# Minibinder designs against a bacterial thiolase C-terminal domain-containing protein

The target is a thiolase C-terminal domain-containing protein from bacteria.

Target sequence: MGPVVGPAQMTVDTAAQAYNEAGIGPEDLDLVQVHDAFAIEELEYYELLGLCKPGEAEKCIEEGHFELHGRLPVSTDGGLIARGHPGGPTGLAQIWETSLQLRGEAGKRQVEGARIGLCHMMGGGSVCVIHILQRD

Starting minibinder: MAVRFFLTRRYRNENGDLVIVSFEIVFDEDTGEFTTVVRSDDDDDDDDEEAERYRLIVIRLLRFIFGRR

A model of the two together, with the target as the first chain:
């Protein structure tokens, strides 16, 4: 077991690999969709994905860093329930919103010049999935 | 234009082993053609089948979303 702490470490490791394979860092992202849970873990994911410094997630939220017009918009569709997306599970909704953003078709939610987005999901037990979408 | 989709998935199987699945799909928006680049894959046949099924689902999704209008 040692240094492995389950979901938190799995998120860190998965994100590091995803960034490396896509040839980017978190600073290159234009928007992010984060695992849609009501739990406090969402704050932890912001830090684990490298979107802010460890311990700073609440400060970033209060300053509007992750809002639509902030430094790095997160969950730009307002979550699955709020938007009534045509897909089923959260993963489909995340890919759908990211794709609309990359096509420049998100309307009032549009992140100007969006080219790179990340989607993060946790499955029950010990599953972490990260997608990175890029459009030339 | 092209859309690049990178997937990285980590999970623990029934034996507690860490399994890593990673691939890239490139969708050419002009031709409608897909190209897959497998970056990390286990030799386990069960993992190969599940990864292929997921890849095909993603291709269907990308075609639906980014397909020609």
């Amino acid at each position: 077991m040692g240094p492995v702490v389950g979901p938190a470490q799995m998120t860190v490791d998965t994100a590091a690999q995803a960034y490396n394979e896509a040839g980017i860092g978190p600073e290159d992202l234009d928007l992010v969709q984060v695992h849609d849970a009501f739990a406090i873990e969402e704050l932890e994911y912001y830090e684990l994905l490298g979107l802010c410094k460890p311990g700073e997630a609440e400060k970033c939220i209060e300053e509007g860093h992750f809002e639509l017009h902030g430094r790095l918009p997160v969950s730009t569709d307002g979550g699955l329930i709020a938007r009534g997306h045509p897909g089923g599970p959260t993963g489909l909704a995340q890919i759908w919103e990211t794709s609309l953003q990359l096509r420049g078709e998100a309307g009032k939610r549009q992140v100007e010049g969006a080219r790179i987005g990340l989607c993060h999901m946790m499955g029950g037990g010990s599953v972490c999935v990260i997608h990175i979408l890029q459009r030339d | 234009m092209a859309v690049r989709f990178f997937l990285t998935r980590r999970y623990r199987n029934e034996n507690g082993d860490l399994v890593i699945v990673s691939f890239e799909i490139v969708f050419d928006e002009d031709t409608g053609e897909f190209t897959t680049v497998v970056r990390s894959d286990d030799d386990d046949d069960d993992d190969d089948e599940e990864a292929e099924r997921y890849r095909l689902i993603v291709i269907r999704l990308l075609r639906f979303i980014f397909g020609r209008r």

All structures and outcomes here are computed predictions, and no binding has been measured.

## 1. E29→R

E29→R ranks worse than the starting design, which remains the incumbent. In a binder loop, E29 forms a salt bridge with target R135. Arginine would put like charges together, a plausible cause of the loss, though the variant cannot be placed reliably on the target.

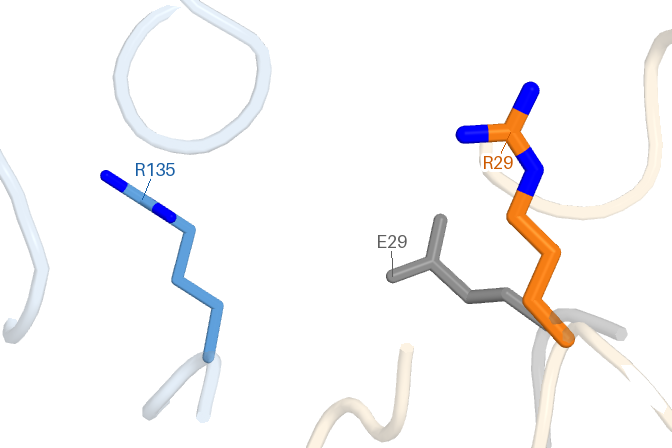
E29→R beside target R135, with the old side chain in gray, the new one in orange and target residues in blue. Throughout, dashed lines are the polar contacts of just the one model drawn; the text goes by what most predictions agree on, which may be fewer bonds.

## 2. V3→H and I65→W

Together, V3→H and I65→W give a large predicted loss and are dropped. V3, in the binder's first strand, touches target R135. I65, in its helix, rests against target W96 and S99 and hydrogen-bonds to R103 through its backbone. Both replacements are bulkier and may crowd these sites, but the pose is too uncertain to tell.

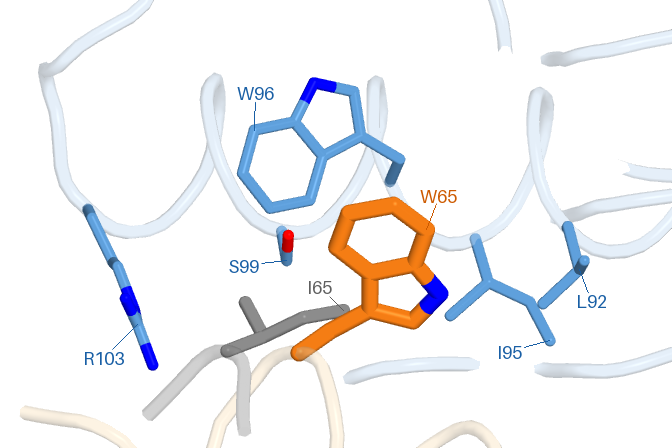
I65→W with target L92, I95, W96, S99 and R103.

## 3. T8→Y and S22→K

The design with T8→Y and S22→K ranks worse and is set aside. Binder T8 lies against T14, Q17 and A18 of a target helix, where tyrosine may not fit. S22, in the binder's second strand, hydrogen-bonds to target E21. Lysine could in principle pair with that acid, but no trustworthy complex emerges.

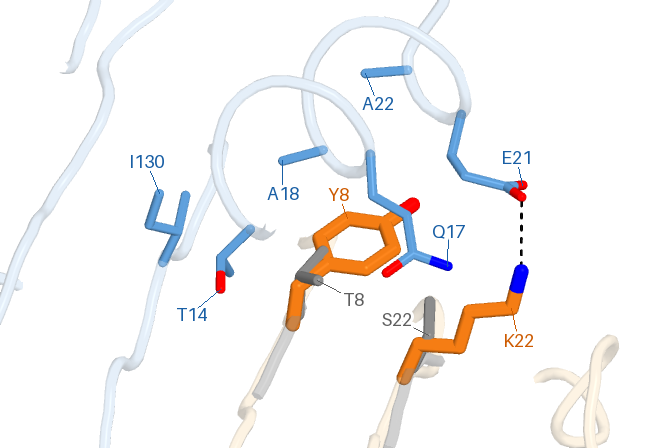
T8→Y and S22→K with target T14, Q17, A18, E21, A22 and I130.

## 4. F66→N

F66→N is predicted to weaken binding greatly, so the incumbent stands. In the binder's helix, F66 lies against target S99 and R103. The small, polar asparagine leaves the binder without a dependable pose, perhaps because this design needs the ring's broad contact.

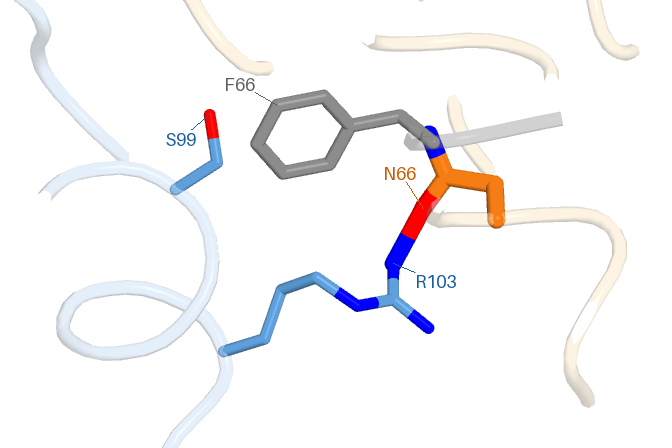
F66→N with target S99 and R103.

## 5. T8→V

T8→V ranks better and becomes the incumbent. Valine keeps threonine's contacts with target T14, Q17 and A18 and its backbone hydrogen bond to I130. The two residues share a shape, so the likely benefit is a methyl replacing a hydroxyl in a partly enclosed site. Binder R69 also ceases to sit near the like charge of target R103.

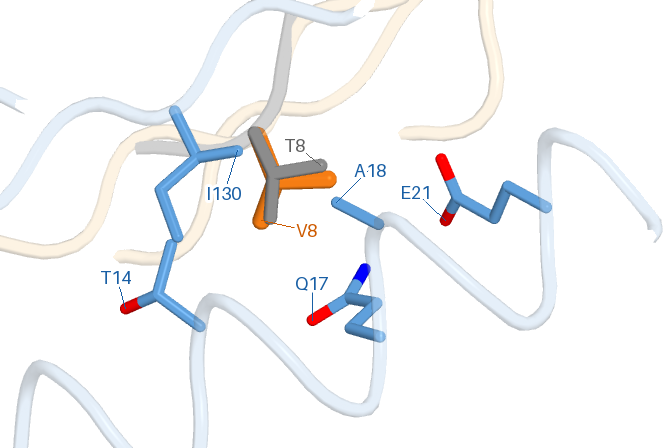
T8→V with target T14, Q17, A18, E21 and I130.

## 6. M1→R and L7→F

M1→R with L7→F brings a predicted gain, and both are carried forward. At the binder's N-terminus, R1 retains methionine's contact with target R135, despite their like charges, and adds a hydrogen bond to the D136 backbone. In the first strand, F7 spans target V129 and H131, where leucine reached only H131. Binder R12 loses its backbone bond to target S126. Either substitution could account for the gain.

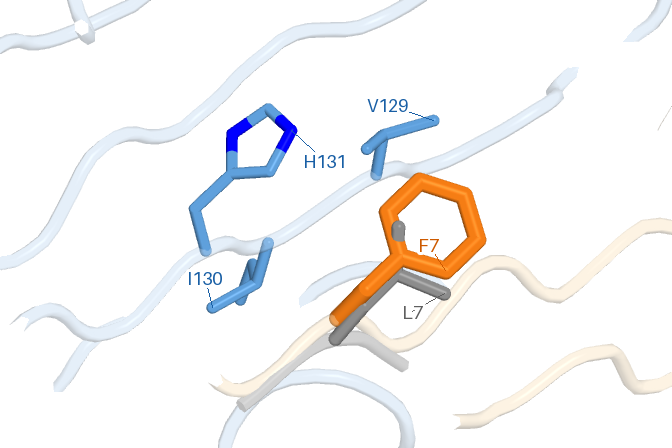
L7→F with target V129, I130 and H131.

## 7. A2→N and F66→S

With A2→N and F66→S the ranking is about level, and neither is kept. Binder position 2 holds its backbone bond to target D136. S66 only grazes target R103, giving up the ring's contacts with S99 and R135. New salt bridges, from binder E29 to target R103 and binder R68 to target E105, may compensate. The ring is thus dispensable here, although removing it was costly in design 4.

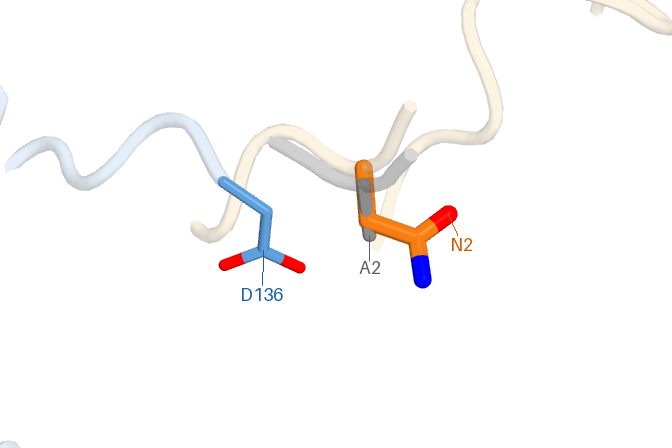
A2→N with target D136.

## 8. V3→F and F66→I

Combining V3→F and F66→I is predicted to weaken binding, and the incumbent stays. Binder F3 extends beyond target R135 to S99, L102, R103 and L133, while I66 retains only R103. The new ring occupies part of the surface F66 covered, so its extra contacts may be a poor trade. The two effects cannot be separated.

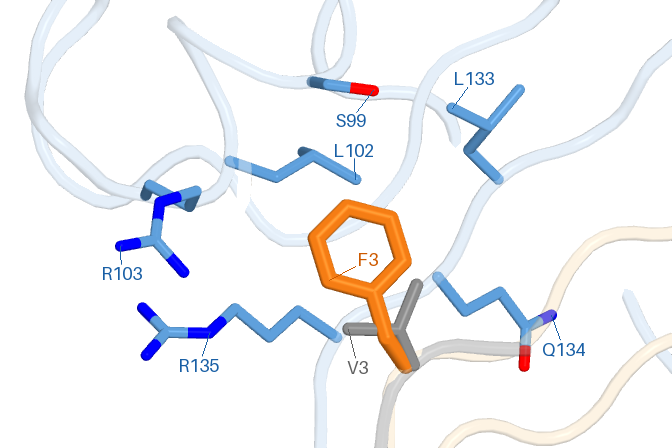
V3→F with target S99, L102, R103, L133, Q134 and R135.

## 9. R10→K and L61→M

R10→K and L61→M leave the ranking essentially unchanged and are not adopted. Like arginine, binder K10 runs along target M10, D13 and T14 and hydrogen-bonds to Q17. In the binder's helix, M61 keeps target I95 and W96 and adds L92. Both preserve the original chemistry, which probably explains the tie.

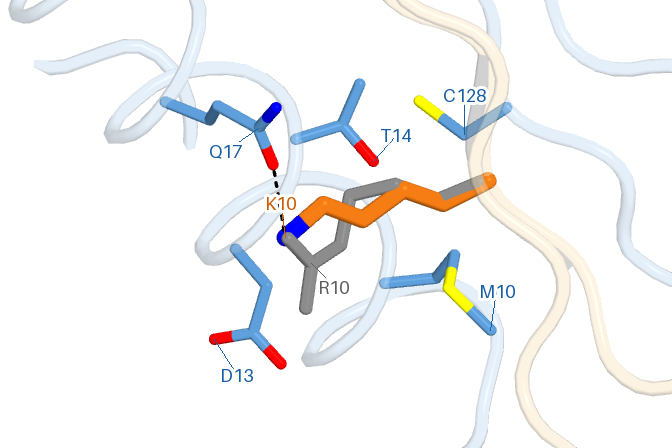
R10→K with target M10, D13, T14, Q17 and C128.

## 10. R10→G and F64→M

The pair R10→G and F64→M ranks about the same, leaving the incumbent in place. Glycine gives up the side-chain contacts of binder position 10 but keeps the backbone bond to target C128. In the helix, M64 loses the ring's contact with target W96. Binder L18 and I20 now reach target D13 and Q17 respectively, perhaps filling in for arginine.

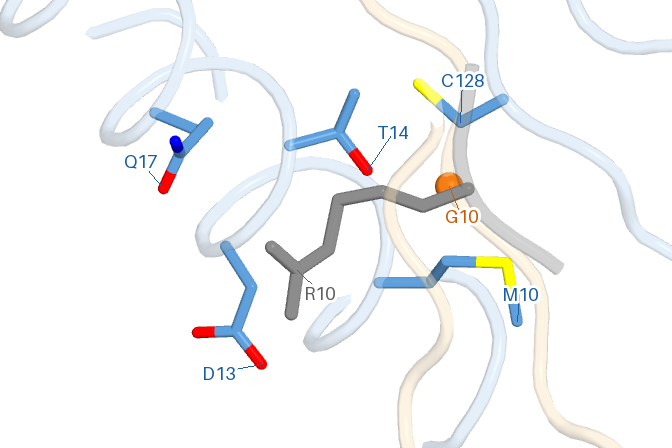
R10→G with target M10, D13, T14, Q17 and C128.

## 11. F6→W and I65→M

F6→W and I65→M are together predicted to strengthen binding, giving a new incumbent. Binder W6 stays against target E21, A22 and I132, loses Q134, and adds a hydrogen bond to the E21 backbone, which phenylalanine's ring cannot donate. The longer, unbranched M65 keeps target W96 and S99 and also lies against L100 and R103. Binder R4 gains a salt bridge with target D136. Neither substitution is tested alone.

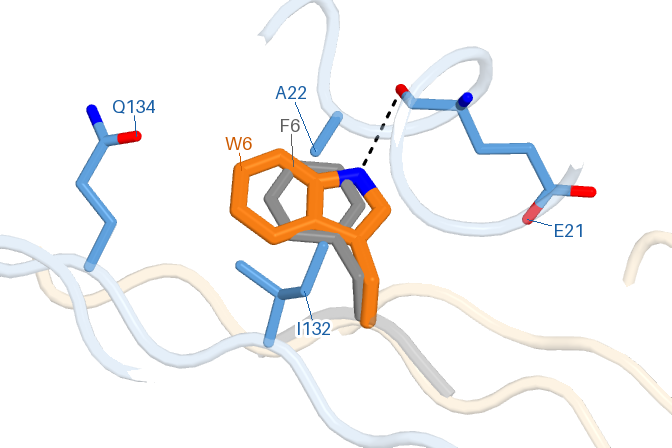
F6→W with target E21, A22, I132 and Q134.

## 12. V3→T and R12→Y

V3→T with R12→Y yields no clear predicted change, and neither is retained. Binder T3 keeps target L133 but loses R135. At the far end of the strand, R12 only brushes target M10, whereas Y12 contacts target V4, V5 and M10 and hydrogen-bonds to the V5 backbone. This added surface either contributes little or is offset by losses elsewhere.

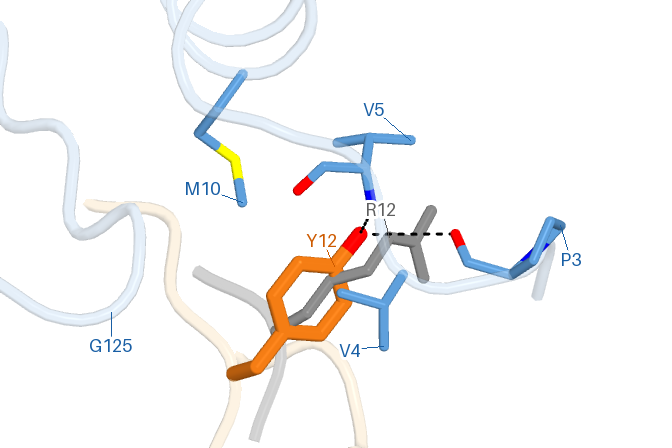
R12→Y with target P3, V4, V5, M10 and G125.

## 13. F7→I and R39→Q

The design carrying F7→I and R39→Q ranks far worse and is discarded. Binder I7 touches target H131 but no longer V129, and Q39, in a loop, all but loses arginine's contact with target E21. Binder V3, R9 and L18 also lose contacts. Shorter reach at position 7 and the missing positive charge near E21 are both plausible causes.

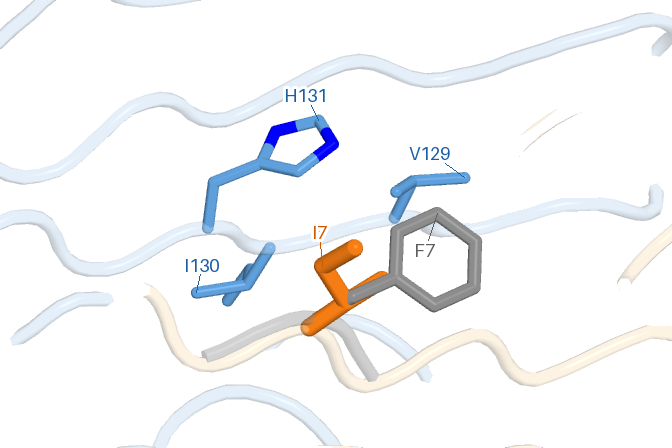
F7→I with target V129, I130 and H131.

## 14. Y11→F

Y11→F makes no appreciable difference to the ranking, so tyrosine stays. Either ring, projecting from the binder's first strand, rests on target V127. The hydroxyl appears to add little.

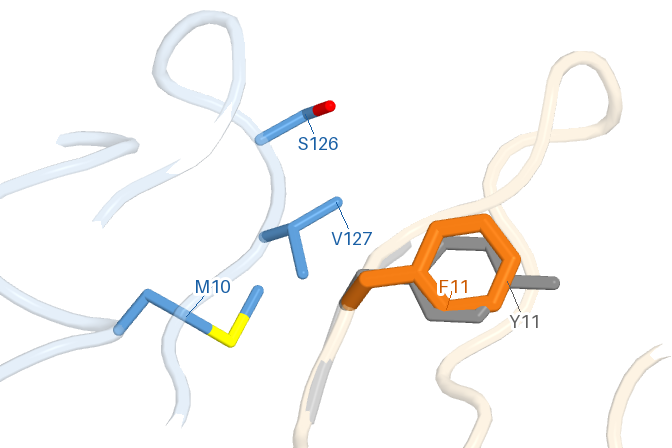
Y11→F with target M10, S126 and V127.

## 15. A2→K

A2→K ranks level with the incumbent and is not taken up. Binder position 2 again meets target D136 through a backbone hydrogen bond, and lysine forms no salt bridge with it. As with asparagine in design 7, the side chain seems incidental.

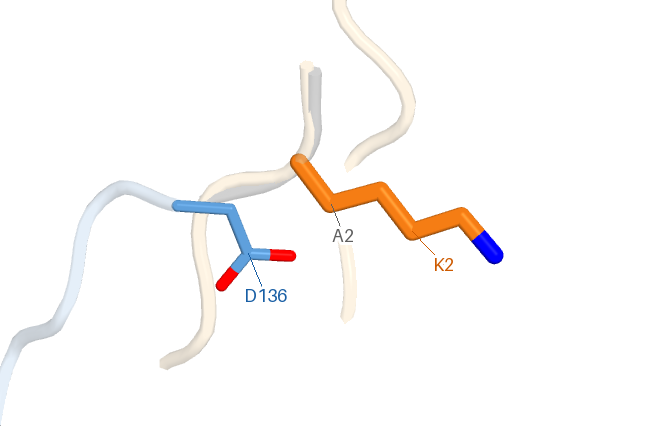
A2→K with target D136.

## 16. F5→L and F7→Q

Neither a predicted gain nor a loss follows F5→L and F7→Q, and the incumbent holds. Binder L5 keeps the ring's contacts with target I95, H131 and L133. Q7 spans target V129 and H131 and hydrogen-bonds to the histidine, while binder R39 gains a salt bridge with target E21. Set beside design 13, this suggests that reach matters more than aromaticity at position 7, though the accompanying substitutions differ.

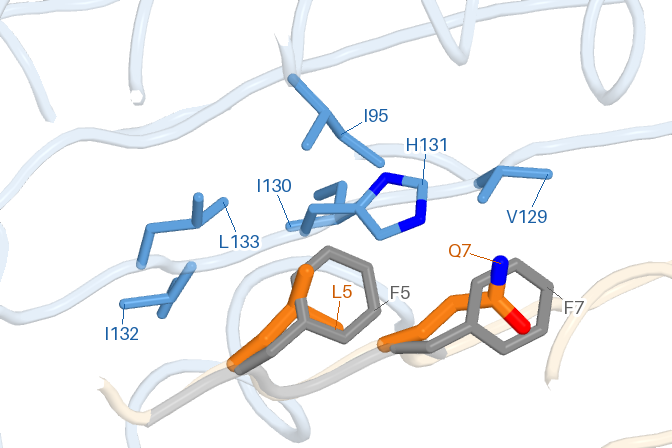
F5→L and F7→Q with target I95, V129, I130, H131, I132 and L133.

## 17. W6→F and L62→I

W6→F plus L62→I ranks much like the incumbent, which is kept. Binder F6 loses the hydrogen bond to the target E21 backbone but still contacts E21, A22 and I132. In the helix, L62 only skims target I95, S99 and L133, and I62 has no consistent partner. The tie hints that M65 mattered more than W6 in design 11, although L62→I clouds the comparison.

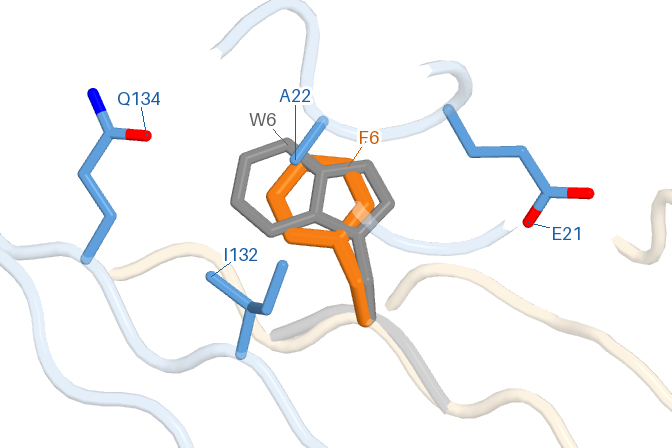
W6→F with target E21, A22, I132 and Q134.

## 18. E29→T and Y54→E

E29→T and Y54→E have little predicted effect and are not carried forward. Binder T29 loses the salt bridge to target R135. In the helix, E54 loses tyrosine's contacts with target L92 and H131, including the hydrogen bond to H131. The contacts do not explain why this costs so little. Design 1 may have suffered more from adding a positive charge than from losing the bridge.

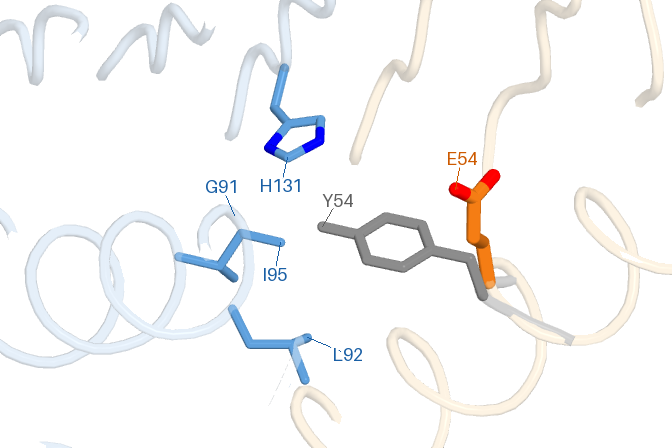
Y54→E with target G91, L92, I95 and H131.

## The final design and what the target favors

The best overall is design 11, which carries M1→R, F6→W, L7→F, T8→V and I65→M. It ranks far better than the start, and its interface is predicted with confidence.

Final sequence: RAVRFWFVRRYRNENGDLVIVSFEIVFDEDTGEFTTVVRSDDDDDDDDEEAERYRLIVIRLLRFMFGRR

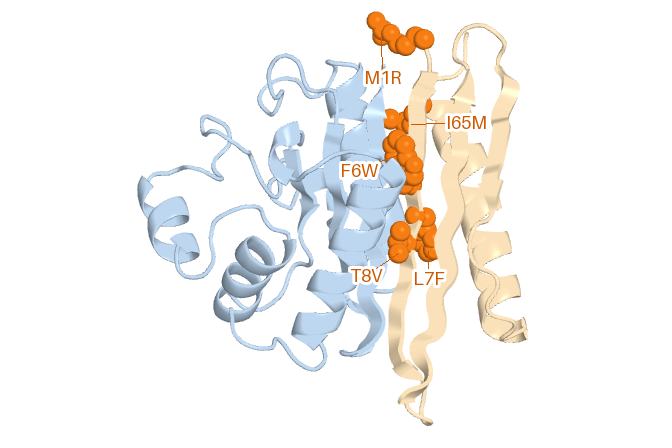
The final complex, with the target in pale blue, the binder in pale orange and side chains that differ from the start as orange spheres.

The predictions favor a binder strand paired with the target's last strand, with backbone hydrogen bonds from binder positions 2, 4, 6, 8 and 10 to target D136, Q134, I132, I130 and C128. Along it, position 8 prefers a small hydrophobic side chain, and valine there is the only gain traced to a single substitution. Position 6 accepts phenylalanine or tryptophan, position 5 phenylalanine or leucine, and position 7 seems to need a side chain that reaches both target V129 and H131. Positions 2 and 10–12 tolerate the changes tried.

The binder's helix covers target L92, I95, W96, S99 and R103. The predictions favor leucine or methionine at binder position 61, methionine at 65 and phenylalanine at 66, though serine is tolerated at 66 in one context. The side chains at 54 and 64 appear less important.

They disfavor arginine at binder position 29 and asparagine at 66, each tested alone on the starting design. Histidine or phenylalanine at 3, isoleucine at 7 or 66, tyrosine at 8, lysine at 22, glutamine at 39 and tryptophan at 65 also warrant caution, though each loses only alongside a second substitution.